The target is a galectin, a member of the family of galactoside-binding proteins, from the parasitic worm Haemonchus. The sequence used here may cover only one domain.

Target sequence: MFGGATSSSVEAFNVTTPNEVIVPDFNNGRRLRVVVVPLTTGDRFEINLRTHSETAMHFNPRFDEDTVVFNSTSGGDWQNEERVQMPFHRERVYTIEFVGQYGKIQTLINGVIFHDFNERLPSHEIRAIAMDGAVHIHSVIYV

The site takes in strand residues N19, E20, I22, E46, N48, R50, R127, A128, A130 and M131, along with loop residues P18, D43, T51 to T55, T73 and G75 to W78. The binder is an antibody Fv with a heavy and a light variable domain.

Starting design: VH: QVQLQESGPGLVEPSGTLSLTCAVSGGSISSDNKWTWVRQTPGTGLEWIGEIDYRGSTNYNPSLKSRVTISVDKSKNQFSLKLSSVIAADTAAYYCARPGPMFIGRYYWGQGTLVTVSS VL: DIQMTQSPSSLSASVGDRVSITCRASQNINKRLNWYQQKPGKAPKLLINAASILQSGVPSRVSGSGSGTDFTLTISSLQSEDFATYYCQQYNSLPFTFGQGTKVEIK

Folding the sequences together gives this model.
């Protein structure tokens, strides 16, 4: 990470939950990197890429269902779920990255493609990352 | 947009069962939400009664747990509240509610319905 | 159960005044606190989620702050539509509980 990415970069460490970190923009090719440790207890955690009034992409690992659920909102209501097999173990470190790419948001876990979520809301309208649940957030970095 | 509408009898005799239904429109009862009942009286204020999710899993306020049942009817896109052995103190405005999709604990509310316990 | 105590129980204010309402939890709830506005005959309306996150359509003169046990709702320049009763609610632990309310009245 070069020190020259000042106006459009974000770095936050040891983020308590629930919390929201402002993302100045979410452009194609840039990535939102979240380093997490799922907790020993609790059923679920969530990372939400938010516009002003909607969730553009909901990322919801569910230990109680052994699955990761992706979704979005429209008019404040949940839309169609996309379900992917749970990749996380509790108390292990994971680097999760969300990358805007031509009509989709790609999720990588530890550098490996995990899921492609076709855009339902324009990704350039994402302004924040909201985080809550059974997770320790080590860092949020927008690169 | 999701809308919630309570219905049911406005008058219930003491010792009877209060029974209310919440109709959900503009959204699905099968969505991953905690479908919720809350009541309000001038004396006790707002009181969370309980919740049910799409799987039928419930959580109830311990103060009411022995008398309360919340259920879901997926075919009618509805959820319901039954409160047995009612007394005058159960007279209240009853609201159904749905938490917002972004954070747990945030609610979208029905309009409310007054239920009076009186002979 | 987590007890939520609001202060004051009522206040009188004029249009243009700055008002503050406090809410204290009986134990640490981190930021898991909502603020609601309720007008007579209406359901509560969510204003603030997670102590400080302003809901869509809520004017910027409304703000929330706090973490742990002490929380504040502030209206920086009161308008006629702000005269209502305000409630806090914790969602850290079941059963979810509400403060007793603060009635904001026209002076």
């Amino acid at each position: 990470m070069f020190g020259g990415a000042t106006s459009s970069s974000v770095e936050a460490f040891n983020v308590t939950t629930p919390n929201e970190v402002i993302v100045p923009d979410f452009n194609n090719g840039r990535r939102l990197r979240v380093v997490v440790v799922p907790l020993t207890t609790g059923d679920r955690f969530e990372i939400n890429l938010r516009t002003h009034s909607e969730t553009a992409m909901h990322f919801n690992p569910r230990f109680d269902e052994d699955t990761v659920v992706f979704n979005s909102t429209s008019g404040g209501d949940w839309q169609n779920e996309e379900r992917v097999q749970m990749p996380f173990h509790r108390e292990r470190v994971y680097t999760i990255e969300f990358v805007g790419q031509y009509g989709k948001i790609q999720t990588l876990i530890n550098g490996v493609i995990f899921h492609d979520f076709n855009e339902r809301l324009p990704s350039h309208e994402i302004r924040a990352i909201a985080m809550d649940g059974a997770v320790h957030i080590h860092s949020v970095i927008y690169v | 947009q999701v809308q919630l509408q309570e219905s049911g009898p406005g008058l219930v005799e003491p010792s009877g069962t209060l029974s209310l239904t919440c109709a959900v429109s503009g959204g699905s009862i099968s969505s991953d939400n905690k479908w919720t009942w809350v009541r309000q009286t001038p004396g006790t204020g707002l009181e969370w009664i309980g919740e049910i999710d799409y799987r039928g899993s419930t959580n109830y306020n311990p103060s009411l747990k022995s008398r309360v049942t919340i259920s879901v009817d997926k075919s009618k896109n509805q959820f319901s509240l039954k409160l047995s052995s009612v007394i005058a103190a159960d007279t209240a405005a009853y609201y159904c509610a749905r938490p917002g999709p972004m954070f747990i604990g945030r609610y979208y509310w029905g309009q409310g319905t007054l239920v009076t316990v009186s002979s | 159960d987590i007890q939520m105590t609001q202060s004051p129980s009522s206040l009188s204010a004029s249009v243009g005044d700055r008002v503050s309402i406090t809410c204290r939890a009986s134990q640490n709830i981190n930021k898991r606190l909502n603020w609601y506005q309720q007008k007579p005959g209406k359901a509560p309306k969510l204003l603030i989620n997670a102590a400080s996150i302003l809901q869509s359509g809520v004017p910027s003169r409304v703000s929330g702050s706090g973490s742990g046990t002490d929380f504040t709702l502030t209206i920086s320049s009161l308008q006629s539509e702000d005269f209502a009763t305000y409630y806090c609610q914790q969602y850290n632990s079941l059963p979810f509980t509400f403060g007793q309310g603060t009635k904001v009245e026209i002076k």

Binder residues carry the prefix H: or L: for their chain, and residues without a prefix belong to the target, so H52 is a target histidine. Numbering runs sequentially along each chain. None of these binders has been made or assayed, and all structures and binding effects are computed.

## Trial 1: CDR-H1

The variant with H:G27H and H:S28A is annotated as lowering predicted affinity relative to the starting design. Neither molecule has a reliable placement on the target, so there are no contacts to explain the difference. The starting design remains the best design so far.

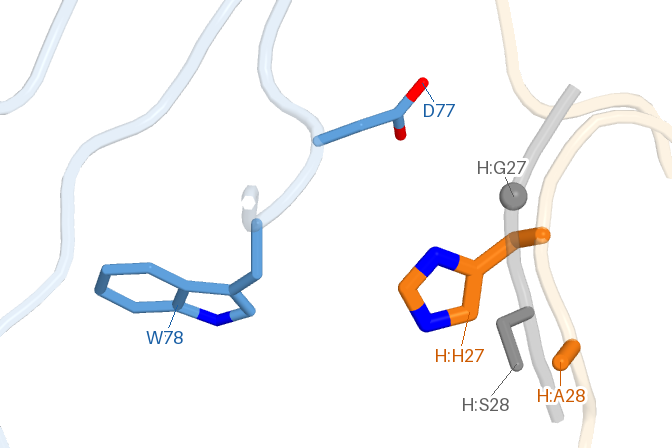
H:G27H and H:S28A are shown with target D77 and W78, with old side chains in gray, new ones in orange and target residues in blue. These views use one predicted model apiece and draw its polar contacts as dashes; the text goes by what most predictions agree on, which may be fewer bonds.

## Trial 2: CDR-H3

The binder bearing H:Y108K is predicted to underperform the starting design. A flexible, positively charged side chain replaces an aromatic ring, but the binding mode stays uncertain and offers no explanation. The tyrosine is kept.

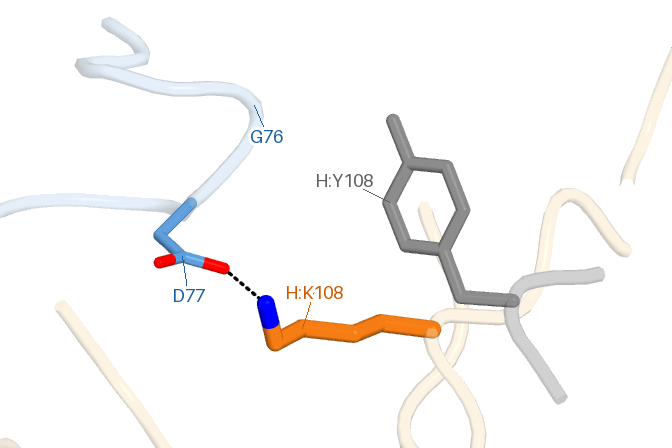
H:Y108K is shown with target G76 and D77.

## Trial 3: CDR-H3

With H:F103M, binding is expected to decrease relative to the starting design. Methionine keeps the position hydrophobic while giving up the flat, rigid ring. No trustworthy contacts exist for either residue, and the mutation is dropped.

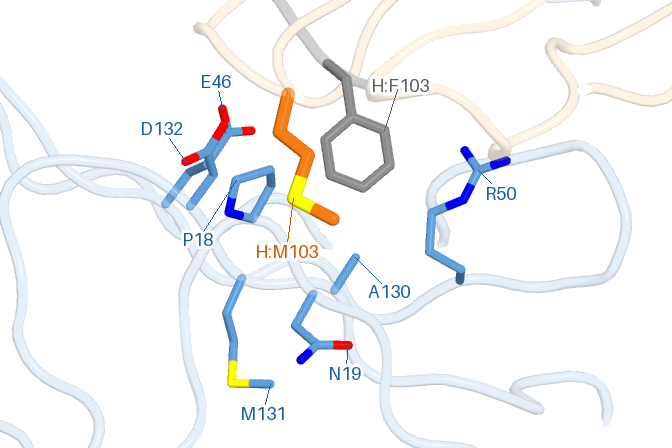
H:F103M is shown with target P18, N19, E46, R50, A130, M131 and D132.

## Trial 4: CDR-H3

Variant H:F103I is annotated as affinity-lowering in the prediction. A branched aliphatic side chain therefore also falls short of phenylalanine. This hints that hydrophobicity alone is not enough here, although the still unresolved binding mode cannot show why. H:F103 stays.

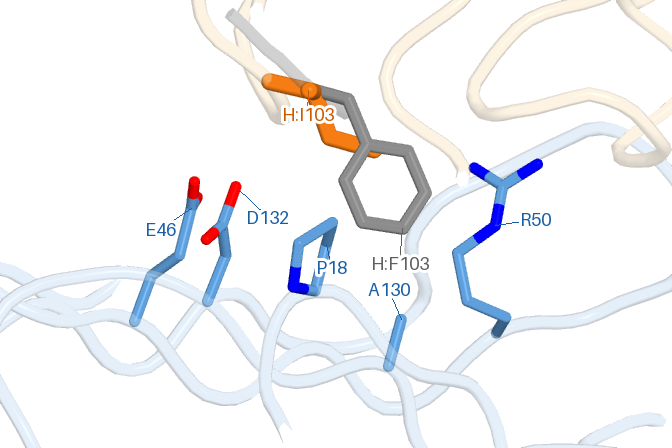
H:F103I is shown with target P18, E46, R50, A130 and D132.

## Trial 5: CDR-H2, CDR-H3 and CDR-L2

The binder bearing H:Y54W, H:Y108I and L:A50K is predicted to do worse than the starting design. The mutations enlarge one ring, remove another and add a positive charge to the light chain. With no dependable model of the complex, their effects cannot be separated, and none is retained.

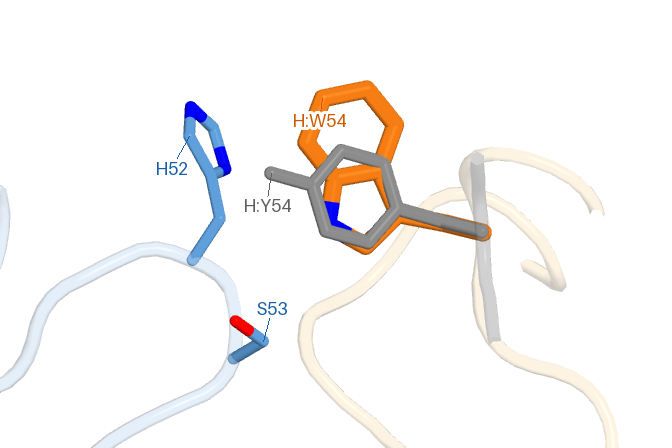
H:Y54W is shown with target H52 and S53, with the two designs superimposed.

## Trial 6: CDR-H2 and CDR-H3

Once H:R55H and H:R98E are introduced, binding is expected to weaken. Together they make the heavy chain less positive, but the binder still has no settled position from which to judge charge matching. The starting design stands.

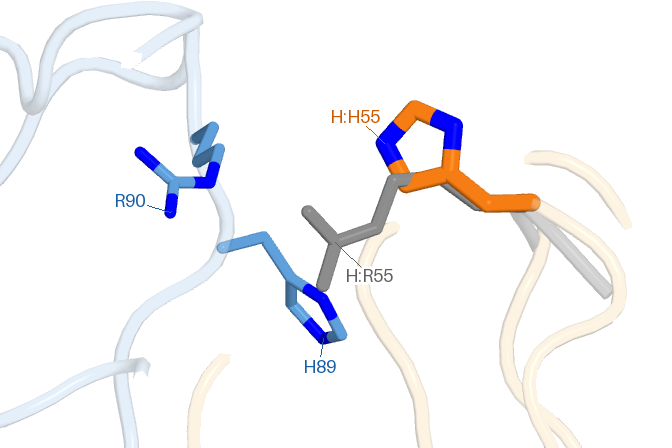
H:R55H is shown with target H89 and R90, with the two designs superimposed.

## Trial 7: CDR-H3

The variant with H:G100S and H:M102G is annotated as strongly enhancing predicted affinity, and it gives a well-defined complex where the starting design has none. H:S100 makes no consistent contact with the target. H:G102 lies in light contact with E46, N48, R50, T55 and W78.

Neither new residue offers much binding surface, so the gain probably comes from the shape of the loop. Glycine has no side chain and allows backbone turns that other residues resist, which may let CDR-H3 settle into a polar, crowded spot where methionine would not fit. Serine could also influence the loop, and the mutations are not tested separately. Both are carried forward in the new best design so far.

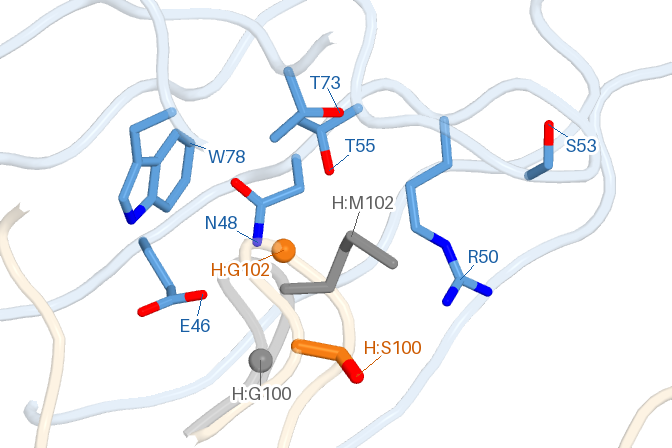
H:M102G and H:G100S are shown with target E46, N48, R50, S53, T55, T73 and W78.

## Trial 8: CDR-H1, CDR-H3 and CDR-L1

The binder bearing H:D32M, H:G102Y and L:N30G is predicted to fall far below the best design so far, and its placement becomes uncertain. Before the change, H:D32 forms salt bridges with R44 and R62 and hydrogen-bonds through its backbone to W78, though it also lies near the like charge of E81. L:N30 hydrogen-bonds to the backbone of T17.

Methionine cannot make those salt bridges, glycine cannot supply the asparagine's hydrogen bond, and tyrosine adds a large ring where H:G102 already brushes the target. Any of these could account for the loss, and all are discarded.

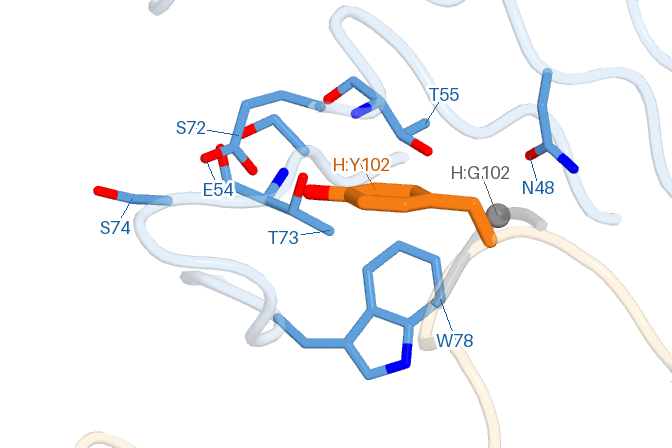
H:G102Y is shown with target N48, E54, T55, S72, T73, S74 and W78, with the two designs superimposed.

## Trial 9: CDR-H3 and CDR-L1

With H:I104D and L:K31I, binding is expected to drop sharply, and the complex is no longer well defined. H:I104 had rested against E46 and D132, while L:K31 only grazed T16 and P18. An aspartate between acidic target residues would give up packing and invite repulsion, making it the likelier cause, though this pairing cannot establish that. The variant is set aside.

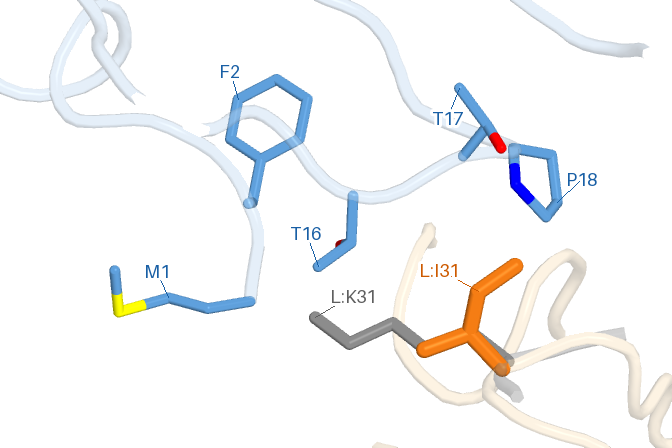
L:K31I is shown with target M1, F2, T16, T17 and P18, with the two designs superimposed.

## Trial 10: CDR-H1 and CDR-H3

The variant with H:D32G and H:P99A is annotated as greatly lowering predicted affinity, with no reliable binding mode. Glycine removes the carboxylate that pairs with R44 and R62. H:P99 has no stable target contact, but proline restricts the backbone and may help hold CDR-H3 in shape. Lost charge pairing and looser loops are both plausible causes, and neither mutation is kept.

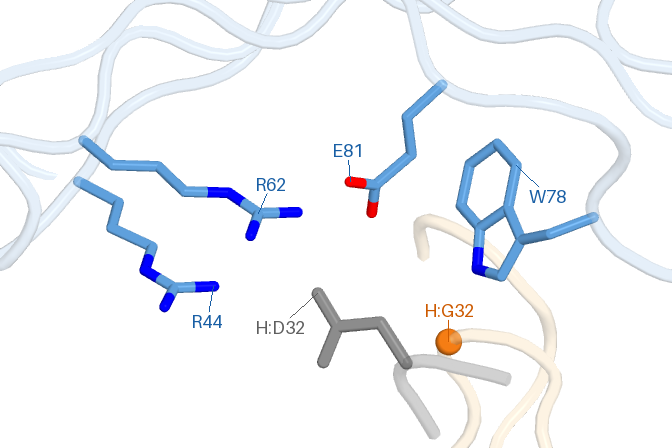
H:D32G is shown with target R44, R62, W78 and E81, with the two designs superimposed.

## Trial 11: CDR-H1, CDR-H3 and CDR-L1

The binder bearing H:D32S, H:F103N and L:R32Y is predicted to underperform the best design so far by a wide margin, and it cannot be placed with confidence. Serine lacks the charge that H:D32 presents to the target arginines. Asparagine gives up the ring that H:F103 lays against R50, S53 and E54. Tyrosine cannot reproduce the salt bridge to D132 made by L:R32, which also packs against P18.

Each replacement of H:D32 has fared badly, but always alongside other mutations, so its own importance remains unproven. The trial 7 design stands.

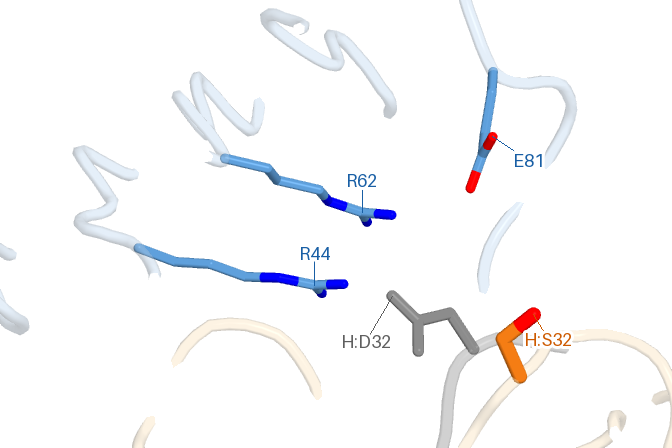
H:D32S is shown with target R44, R62 and E81, with the two designs superimposed.

## Trial 12: CDR-H2 and CDR-H3

Once H:Y54I and H:P101F are introduced, binding is expected to decrease greatly, and the defined binding mode disappears. H:Y54 had hydrogen-bonded to E65, which isoleucine cannot do. H:P101 had nestled against T73, G76 and W78, with its backbone hydrogen-bonded to T55. Proline's compact ring suits packing against tryptophan and fixes the local turn, whereas phenylalanine may be too bulky and leave the backbone too free. The blame cannot be divided, and both mutations are dropped.

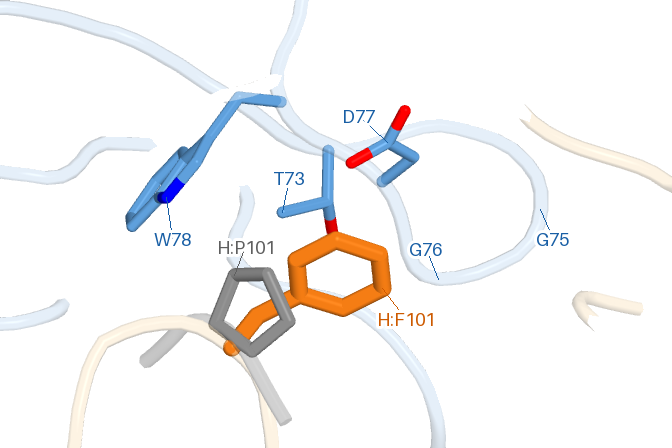
H:P101F is shown with target T73, G75, G76, D77 and W78, with the two designs superimposed.

## Trial 13: CDR-H3 and CDR-L1

The variant with H:Y107F, L:K31I and L:R32S is annotated as enhancing predicted affinity, and the binder shifts on the target. Where L:K31 only skimmed T16 and P18, L:I31 packs against I22 and E20. Isoleucine is a natural partner for I22 and for the carbon stem of a glutamate. L:S32 gives up the arginine's packing on P18 and salt bridge to D132, and only brushes N19. H:107 has no consistent target contact with either side chain.

Elsewhere, H:R55 gains a salt bridge to D43, H:F103 reaches H52, and H:I104 reaches N19. H:S28 and H:S31 lose their hydrogen bonds to D77, and H:D32 is no longer close to the like charge of E81. The new seating may matter more than any single contact, so no mutation takes sole credit. L:K31I was also present in trial 9, which shows how much an outcome depends on the accompanying changes. All three mutations enter the best design so far.

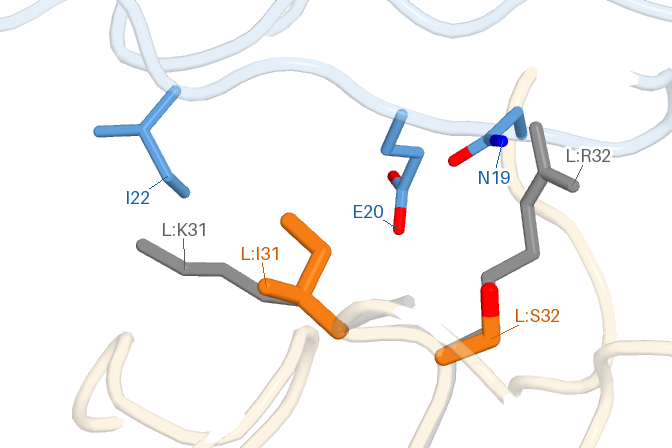
L:K31I and L:R32S are shown with target N19, E20 and I22, with the two designs superimposed.

## Trial 14: CDR-H3

The binder bearing H:I104D alone is predicted to perform far worse than the best design so far. Isoleucine packs against P18, N19 and A130, and aspartate exchanges this for a salt bridge with R50. The neighboring H:F103 loses its packing on R50, H52 and S53 and meets A130 instead.

The salt bridge evidently does not make up for the lost packing, perhaps because it draws the loop tip out of position or because burying a charge is costly. The result also strengthens the suspicion that this mutation hurt trial 9. H:I104 stays.

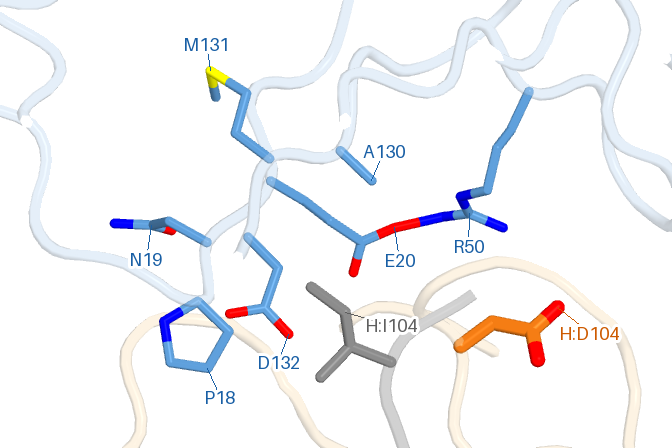
H:I104D is shown with target P18, N19, E20, R50, A130, M131 and D132.

## Trial 15: CDR-H2

With H:Y54L, binding is expected to increase relative to the best design so far. In the shifted complex, the tyrosine packs against R44 and hydrogen-bonds to it. Leucine makes no lasting target contact, and the salt bridge between H:D32 and R44 disappears as well.

These losses do not explain the gain, but they suggest that the contacts with R44 are dispensable in this binding mode. H:Y54L is carried forward.

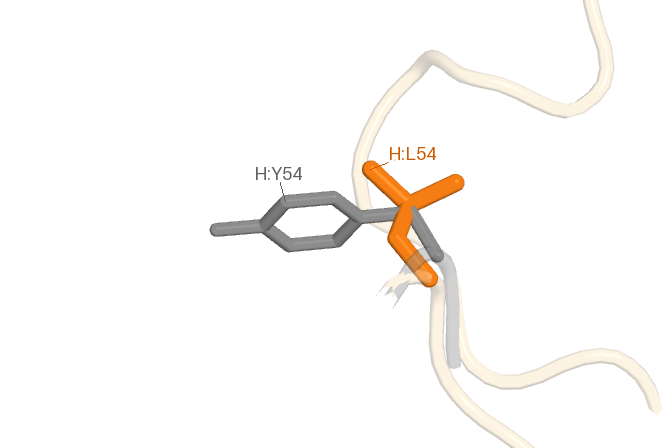
H:Y54L is shown with the two designs superimposed and no target residue close enough to draw.

## Trial 16: CDR-H3 and CDR-L2

The variant with H:F103K, H:Y108H and L:A50I is annotated as sharply lowering predicted affinity, and its position on the target is unresolved. H:F103 had packed against R50, H52, S53 and E54, so lysine removes a broad ring and may bring positive charge close to R50. L:A50 lightly touches E20, I22 and R50, where isoleucine could be crowded. H:Y108 only grazes G76. The individual effects are unknown, and none of the mutations is kept.

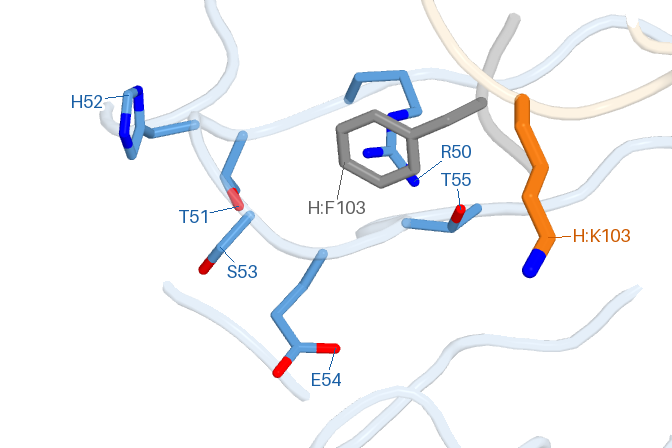
H:F103K is shown with target R50, T51, H52, S53, E54 and T55.

## Trial 17: CDR-H3 and CDR-L2

The binder bearing H:F103Y, H:I104G and L:S56A is predicted to fall well short of the best design so far, again without a dependable binding mode. Glycine removes the side chain that packs against P18, N19, E20 and A130. Tyrosine keeps the ring of H:F103 but adds a hydroxyl that needs room and a partner, while L:S56 has only a glancing contact with H52. Losing H:I104 is a likely cause given trial 14, though it is not isolated here. The variant is discarded.

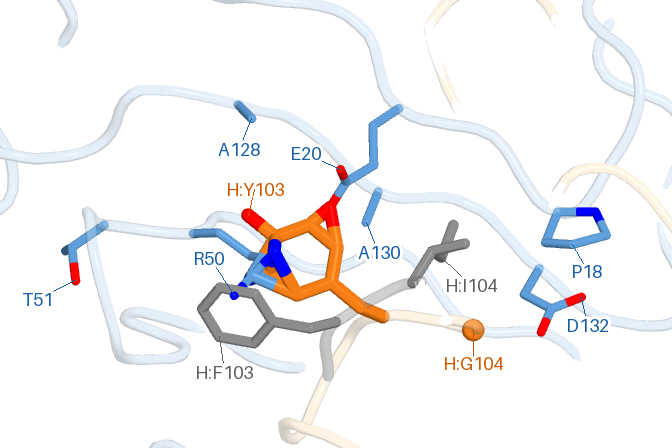
H:F103Y and H:I104G are shown with target P18, E20, R50, T51, A128, A130 and D132.

## The resulting design

The best design overall comes from trial 15 and carries H:Y54L, H:G100S, H:M102G, H:Y107F, L:K31I and L:R32S. It is predicted to bind far better than the starting design, with a confidently modelled interface.

Final design: VH: QVQLQESGPGLVEPSGTLSLTCAVSGGSISSDNKWTWVRQTPGTGLEWIGEIDLRGSTNYNPSLKSRVTISVDKSKNQFSLKLSSVIAADTAAYYCARPSPGFIGRFYWGQGTLVTVSS VL: DIQMTQSPSSLSASVGDRVSITCRASQNINISLNWYQQKPGKAPKLLINAASILQSGVPSRVSGSGSGTDFTLTISSLQSEDFATYYCQQYNSLPFTFGQGTKVEIK

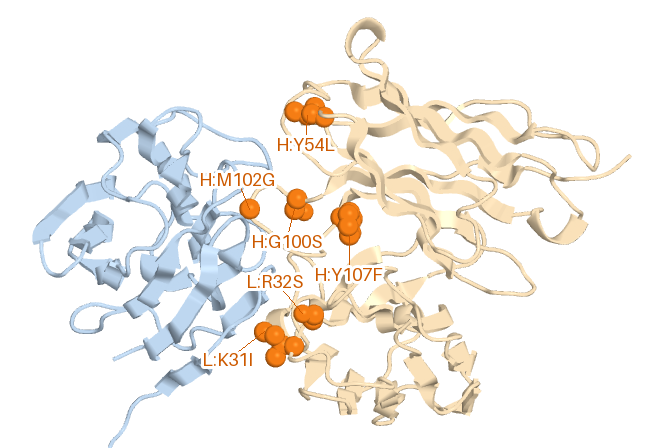
The whole final complex is shown with the target in pale blue, the binder in pale orange and the side chains that differ from the start as orange spheres.

## What this target wants

The predictions favor an interface centered on the tip of CDR-H3. H:101 suits a proline that packs against T73, G76 and W78 and hydrogen-bonds through its backbone to T55. H:102 suits a glycine, whose backbone hydrogen-bonds to N48. H:103 favors phenylalanine lying against R50, H52, S53 and E54, and H:104 favors a hydrophobic side chain such as isoleucine against P18, N19, E20 and A130. H:R106 adds packing on S53.

The light chain supports this with aliphatic packing from L:I31 on E20 and I22, and from L:I53 on I22, H52 and R127. Neutral polar side chains supply hydrogen bonds: L:N30 to N19, L:N49 to R50, L:Q55 to the backbone of H52, and L:Y91 to E20. Most of these positions are untested, so their support comes mainly from the modelled structure.

The clearest predicted liability is aspartate at H:104, even when it pairs with R50. Every variant that replaces H:F103 also fares worse, and bulky residues at H:101 or H:102 look risky, though that evidence comes from combined mutations. Contacts with R44 and the salt bridge to D132 appear expendable. On this charged surface, the predictions favor close fit and preserved packing over the pursuit of salt bridges.